# Nanobody substitutions against an archaeal MoaD family protein

Target, a MoaD family protein from Archaeoglobi: MPKVKLFANFREIAGCKELEVSASKLSEIVEKLCRMYPEMKPLFEKEGYAHFAVNGKLVFDDVELKEDDVVAIFPPVSGG

Starting nanobody, numbered sequentially rather than by an antibody scheme: QVQLVESGGGLVQAGGSLRLSCAASGFTISKALAWWYRQAPGKEREWVAAILVGDGRTWYADSVKGRFTISRDNAKNTVYLQMNSLKPEDTAVYYCNVVDADYVTEENFYWGQGTQVTVSA

Structure prediction before any mutation:
């Protein structure tokens, strides 16, 4: 399963800095996180707020994911 | 070493304008995701604007849309925030933040010391 690393207020909402999510594409990660953590939904819907990296590289399209991929989710402010 | 230096803050009357600069050294902004956030005393940090420097896409918080413009100058390795129609609620310390779009890790987010913006009635 892809590993999802959460930053800043995403981490605060989930209560963890990382989790595994069964998904074959990035949009499925977002859908599942919104079901697990409804408070994340406004953050994903806010234009320009949520950003994604796959294996350390920033992405903007709905990309396919491999079983050992690492997805980072962060807002514009540093997660620290 | 990476350094970001914000400048251009100051005291301005409501309705006025300021242009903030974020000059980078030890970090090349041409492939960066860059943004401004602000923090007023006793308040949570608030995201303001972002730019993907490589392709020029921009995003704005609702509170500043139509008033603020984020831009860059790759030759000067600098990100800008043009702030127009300033209001007292825009009073805050403004911080520039960057990450290399090819190396997004928890340790590779950089930010500066901030520049104070004060908007008087």
């Amino acid at each position: 399963m892809p590993k999802v690393k959460l930053f800043a207020n995403f981490r605060e909402i989930a209560g963890c800095k990382e989790l595994e999510v069964s998904a074959s594409k990035l949009s499925e990660i977002v859908e599942k996180l919104c079901r697990m953590y409804p408070e994340m939904k406004p953050l994903f819907e806010k234009e320009g707020y949520a950003h994604f990296a796959v294996n350390g590289k920033l992405v903007f399209d709905d990309v396919e994911l491999k079983e050992d991929d690492v997805v980072a989710i962060f807002p514009p402010v540093s997660g620290g | 070493q990476v350094q970001l230096v914000e400048s251009g803050g100051g005291l301005v009357q409501a309705g006025g304008s300021l242009r903030l600069s974020c000059a980078a050294s030890g970090f090349t902004i041409s492939k960066a995701l860059a943004w401004w956030y602000r923090q007023a005393p006793g308040k949570e940090r608030e995201w303001v604007a972002a730019i993907l420097v490589g392709d020029g896409r921009t995003w704005y918080a609702d509170s500043v849309k139509g008033r603020f413009t984020i831009s860059r100058d790759n030759a000067k390795n600098t990100v800008y925030l043009q702030m127009n129609s300033l209001k007292p609620e825009d009073t805050a310390v403004y911080y520039c933040n960057v990450v290399d779009a090819d190396y997004v890790t928890e340790e590779n987010f950089y930010w500066g010391q901030g520049t104070q913006v004060t908007v008087s009635a």

All structures and binding changes here are computed predictions, not laboratory measurements.

## Trial 1

Is the p.Trp35Met + p.Asp102Tyr variant predicted to retain less affinity than the starting nanobody, our first parent sequence? Yes, it retains less.

In the parent, Trp35 in CDR1 rests against target Pro76 and Val77, while Asp102 in CDR3 grazes target Gly56 and Lys57. Methionine gives up a broad ring and tyrosine adds bulk, but the variant cannot be placed reliably enough to tell which matters.

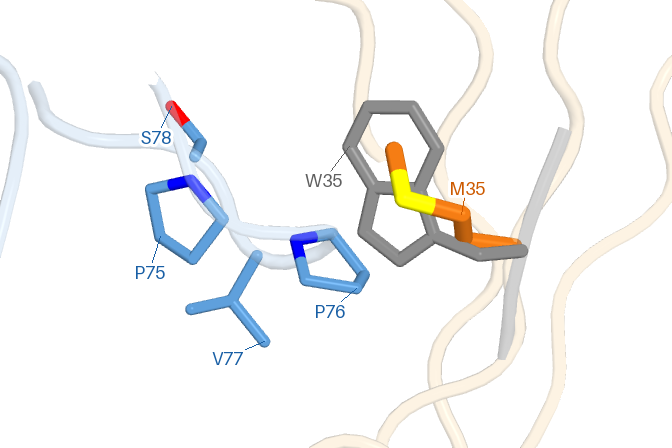
p.Trp35Met near target Pro76 and Val77, with the old side chain gray, the new one orange and target residues blue. In every panel, a dashed line is a polar contact in that particular model; a bond that most other predictions lack is treated as absent in the text.

## Trial 2

Is p.Trp59Ser + p.Glu106Leu predicted to strengthen or weaken binding? It is predicted to weaken it.

Trp59 in CDR2 covers target Gly48 and Phe60. Glu106 in CDR3 touches target Phe7 and forms a salt bridge with target Arg11. Serine cannot cover as much surface and leucine has no charge, so either could explain the uncertain pose that results.

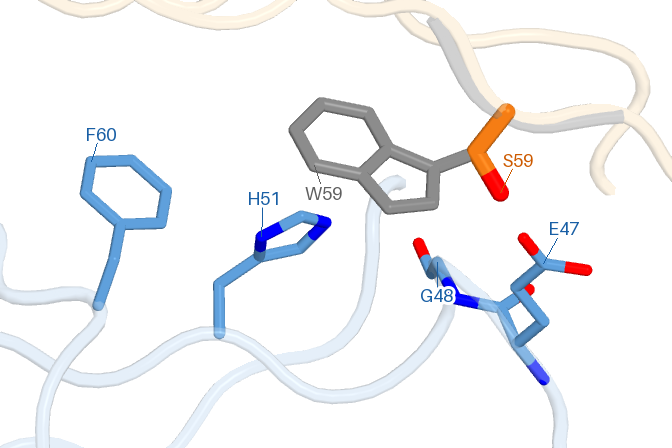
p.Trp59Ser near target Gly48 and Phe60.

## Trial 3

True or false: with p.Leu33His + p.Tyr103Gln + p.Val104His, predicted binding falls below the parent's. True, it falls.

Leu33 in CDR1 contacts target His51 and Leu58, and Val104 contacts target Ala53 and Phe74. Both Tyr103 and Val104 hydrogen-bond to target Gly56, backbone to backbone. No dependable complex emerges, perhaps because polar histidines suit these largely hydrophobic spots poorly.

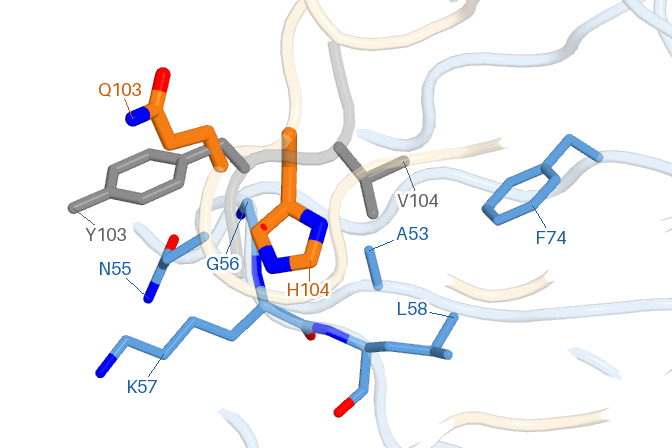
p.Val104His and p.Tyr103Gln near target Ala53, Gly56 and Phe74.

## Trial 4

Does p.Leu52Arg + p.Glu106Phe leave less predicted affinity than the parent sequence has? Yes, it leaves less.

Leu52 in CDR2 lies against target Phe60. Arginine brings a charge to that nonpolar contact, while phenylalanine removes the charge that pairs with target Arg11. The variant's position on the target is unresolved.

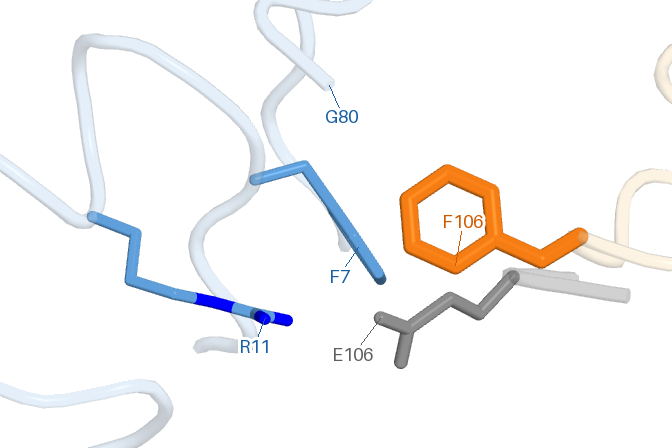
p.Glu106Phe near target Phe7 and Arg11.

## Trial 5

Is p.Thr28Asp + p.Trp35Gln expected to strengthen or weaken binding? It is expected to strengthen it, and this becomes the parent sequence.

Gln35 trades tryptophan's packing on target Pro76 and Val77 for a hydrogen bond to target His51, and the pose shifts. In the nanobody framework, Tyr37 now hydrogen-bonds to the backbone of target Gly48, Glu44 forms a salt bridge with target Lys46, and Asp62 makes a backbone hydrogen bond to target Glu47. The bridge from Lys65 to that glutamate is lost.

Position 28 has no lasting target contact before or after. Gln35 is thus the likelier cause, though it is not tested alone.

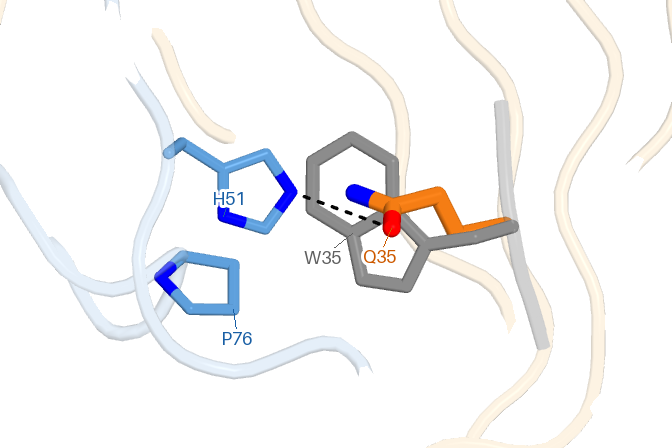
p.Trp35Gln near target His51 and Pro76, with the old binder overlaid on the new pose.

## Trial 6

True or false: with p.Asn97Gly + p.Asp102Met, the nanobody is predicted to bind less well than its parent. True, and by a wide margin.

Asn97 in CDR3 makes no steady contact and Asp102 only skims target Gly56 and Lys57, so contacts hardly explain why the pose becomes unreliable. Glycine may loosen the base of the loop.

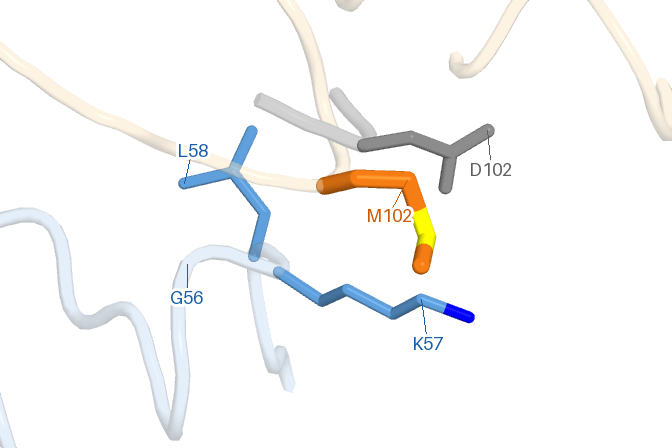
p.Asp102Met near target Gly56 and Lys57.

## Trial 7

Is p.Asn97Tyr + p.Phe109Ser predicted to retain less affinity than the parent? Yes, far less.

Phe109 in CDR3 leans on target Phe74 and Pro76, a nonpolar surface that serine is too small to cover. Tyrosine might also crowd the loop's base. No trustworthy structure is available to distinguish these explanations.

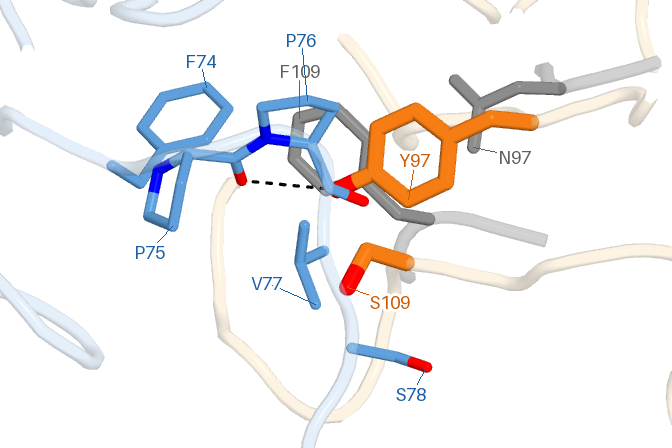
p.Phe109Ser and p.Asn97Tyr near target Phe74 and Pro76.

## Trial 8

Does p.Leu52Asn + p.Asp102Glu strengthen or weaken predicted binding? It weakens it sharply.

Asparagine puts a polar amide where Leu52 meets target Phe60, whereas glutamate merely lengthens an acid near target Lys57. Lost hydrophobic packing seems the likelier problem, although the variant has no clear binding mode.

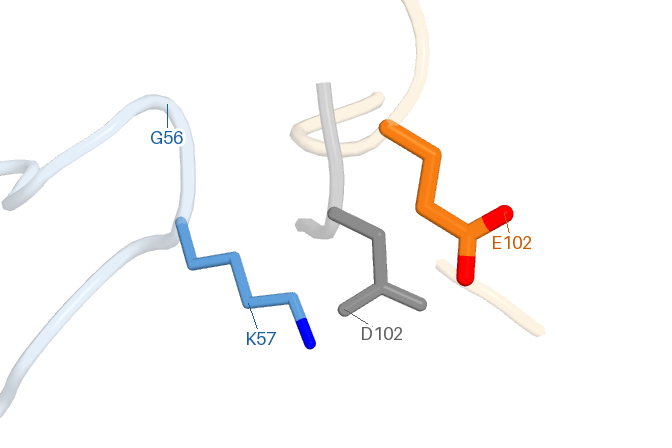
p.Asp102Glu near target Gly56 and Lys57.

## Trial 9

True or false: p.Gln35Trp + p.Val53Ala lowers predicted binding relative to the parent. True, it lowers it greatly.

Restoring tryptophan removes the amide that bonds to target His51, and the docking becomes uncertain. This supports a role for Gln35, though the nanobody's Val53, which has no stable target contact, could help shape CDR2.

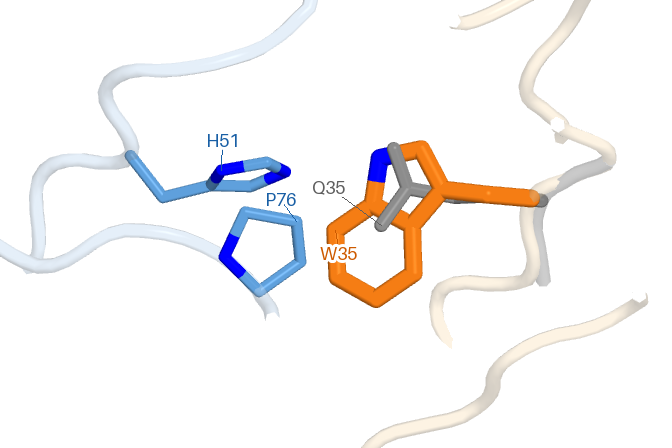
p.Gln35Trp near target His51 and Pro76.

## Trial 10

Is p.Glu106Asp + p.Phe109Met expected to hold less affinity than the parent? Yes, much less.

Both look conservative, yet no convincing pose remains. Aspartate shortens the side chain touching target Phe7, and methionine removes the ring against target Phe74 and Pro76. Reach and shape may matter as much as charge and hydrophobicity.

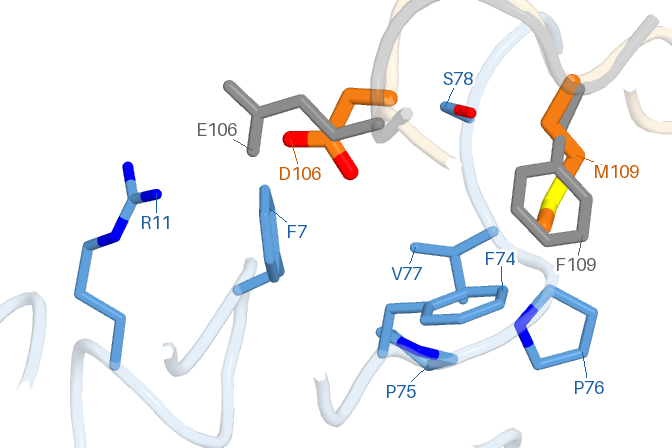
p.Phe109Met and p.Glu106Asp near target Phe7, Phe74 and Pro76.

## Trial 11

Is p.Asp102Glu + p.Val104Ser + p.Glu106Tyr predicted to strengthen or weaken binding? It is predicted to strengthen it, and all three substitutions enter the parent sequence.

The longer Glu102 now lies against target Lys57. Ser104 loses valine's contact with target Phe74 but keeps the one with target Leu58 and the backbone bond to target Gly56. Tyr106 still touches target Phe7 and adds Phe74 and Val77, possibly compensating for serine.

Glu102 also appears in trial 8, which points further toward Asn52 as the trouble there.

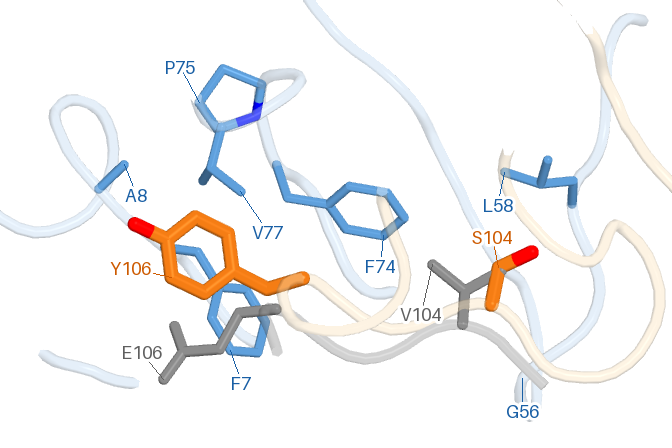
p.Glu106Tyr and p.Val104Ser near target Phe7, Leu58, Phe74 and Val77.

## Trial 12

True or false: with p.Leu33Pro + p.Ser104Thr + p.Tyr106Arg, modelled binding no longer matches the parent's. True, it is far weaker.

Proline may distort the backbone where Leu33 meets target Leu58 and Phe60. Arginine replaces a ring lying on target Phe7, Phe74 and Val77 with a positive charge. Threonine is a milder change, but with the pose in doubt none can be singled out.

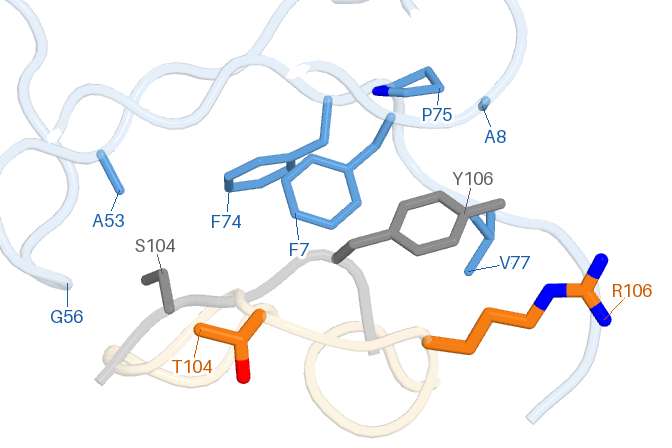
p.Tyr106Arg and p.Ser104Thr near target Phe7, Gly56 and Phe74.

## Trial 13

Is p.Ser104Val + p.Phe109Trp predicted to retain less affinity than the parent? No, it holds more, and becomes the new parent sequence.

Val104 regains target Phe74 while keeping its hold on target Gly56 and Leu58. Trp109 preserves phenylalanine's contacts with target His51 and Phe74, though here it loses those from Pro75 to Val77. Fuller hydrophobic packing around target Phe74 could explain the gain, with either substitution contributing.

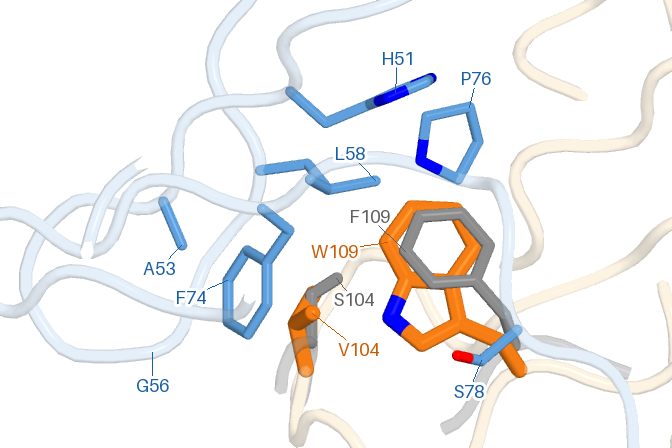
p.Phe109Trp and p.Ser104Val near target His51, Leu58 and Phe74.

## Trial 14

Does p.Lys31Arg + p.Tyr106Glu strengthen or weaken predicted binding? It strengthens it, and both substitutions are carried forward.

Position 31 in CDR1 makes no consistent contact with either side chain. Glu106 keeps target Phe7 but gives up tyrosine's contact with target Phe74, while nanobody Tyr103 settles against target Gly56. These small changes do not clearly explain the gain.

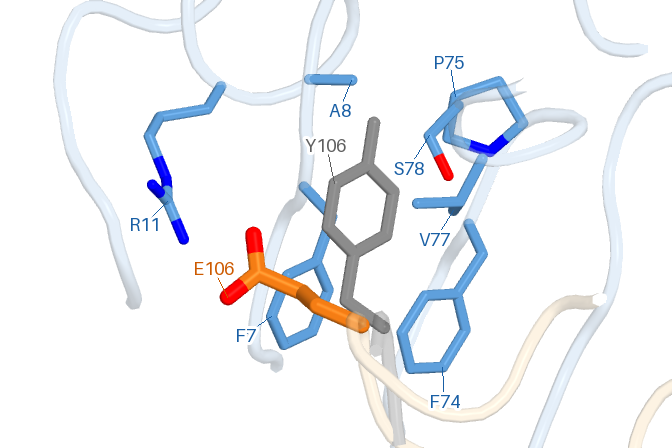
p.Tyr106Glu near target Phe7, Arg11 and Phe74.

## Trial 15

True or false: with p.Leu33Val + p.Glu102Asp, the nanobody is expected to bind less well than its parent. True, much less well.

Val33 still touches target Leu58 and Phe60, but Asp102 loses the salt bridge that Glu102 now makes with target Lys57. Nanobody Leu52, Ala101 and Tyr103 also lose their packing on target Phe60, Leu58 and Gly56, respectively, although Asp62 gains some on target Glu47. Shortening both side chains appears to loosen this whole stretch.

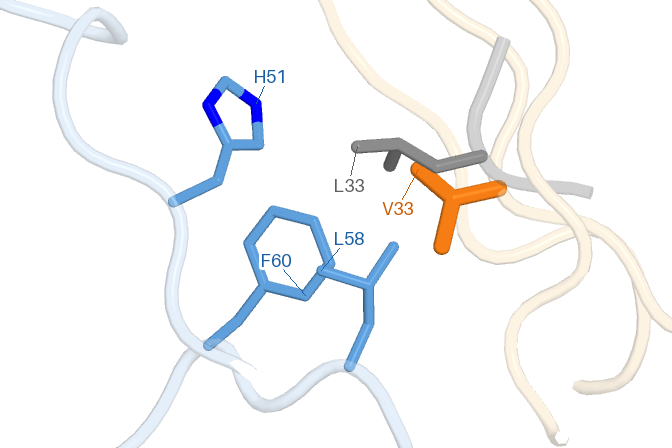
p.Leu33Val near target His51, Leu58 and Phe60.

## Trial 16

Does p.Leu52Val + p.Trp109Arg leave less predicted affinity than the parent has? Yes, far less.

Val52 maintains contact with target Phe60. In the parent, Trp109 spans target His51, Phe74, Pro76 and Val77. Arg109 keeps only Phe74 of these, adding target Ser78 and a hydrogen bond to the backbone of target Pro75. Nanobody Trp111 gains target Val77, while Tyr103 loses its packing on target Gly56. The new contacts probably cannot replace a broad aromatic face.

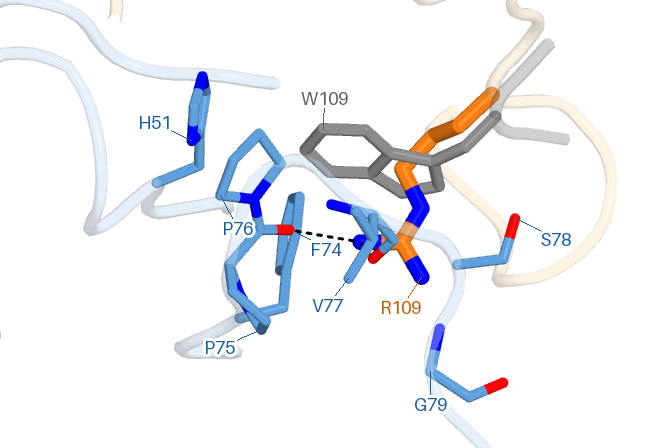
p.Trp109Arg near target His51, Phe74, Pro75 and Ser78.

## Trial 17

Is p.Leu33Glu + p.Val104Leu predicted to strengthen or weaken binding? It is predicted to weaken it substantially.

Glutamate brings a charge to the hydrophobic patch of target Leu58 and Phe60. Leucine may overfill the space Val104 occupies among target Ala53, Leu58 and Phe74. Both remain inferences, as the variant cannot be docked with confidence.

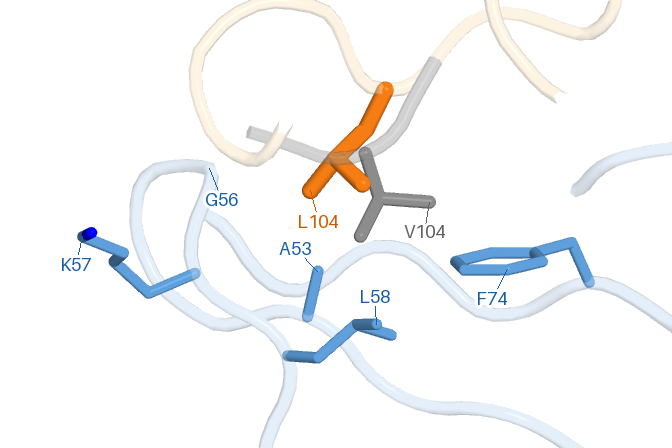
p.Val104Leu near target Ala53, Leu58 and Phe74.

## The resulting nanobody

The best design is the trial 14 variant: QVQLVESGGGLVQAGGSLRLSCAASGFDISRALAQWYRQAPGKEREWVAAILVGDGRTWYADSVKGRFTISRDNAKNTVYLQMNSLKPEDTAVYYCNVVDAEYVTEENWYWGQGTQVTVSA

It carries p.Thr28Asp + p.Lys31Arg + p.Trp35Gln + p.Asp102Glu + p.Phe109Trp. Its interface is modelled with confidence, and its predicted binding is far better than the starting nanobody's.

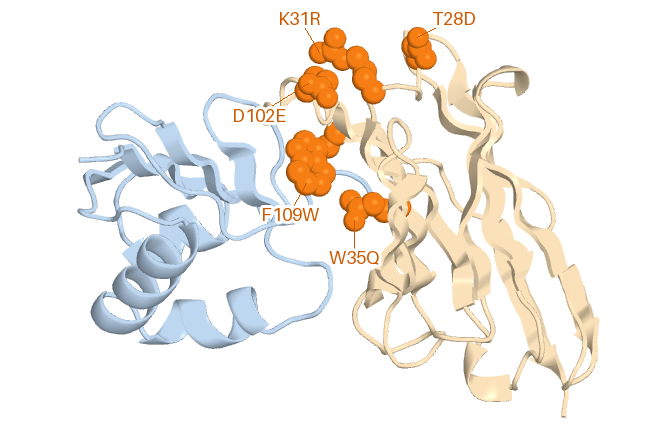
The final complex, with the target pale blue, the nanobody pale orange and side chains that differ from the start as orange spheres.

## What this target wants

The predictions favor hydrophobic cover for two target patches. Nanobody Leu33, Leu52 and Trp59 gather on target Phe60, with Leu33 also reaching target Leu58. Around target Phe74, they favor a compact Val104 and an aromatic residue at 109, with tryptophan in the best design. Nanobody Trp111 lies along target Pro76 to Gly79, and Glu106 touches target Phe7, where tyrosine also works in one combination.

The favored polar contacts are nanobody Gln35 with target His51, Glu102 with target Lys57, Glu44 with target Lys46, and Arg57 with target Asp61. Backbone bonds tie nanobody Ala101 and Val104 to target Leu58 and Gly56.

The predictions discourage shorter, polar or charged replacements at nanobody positions 33, 52 and 59, residues larger than valine at 104, loss of the ring at 109, and changes to Asn97. Because every substitution is tried alongside others, these preferences are inferred from combinations.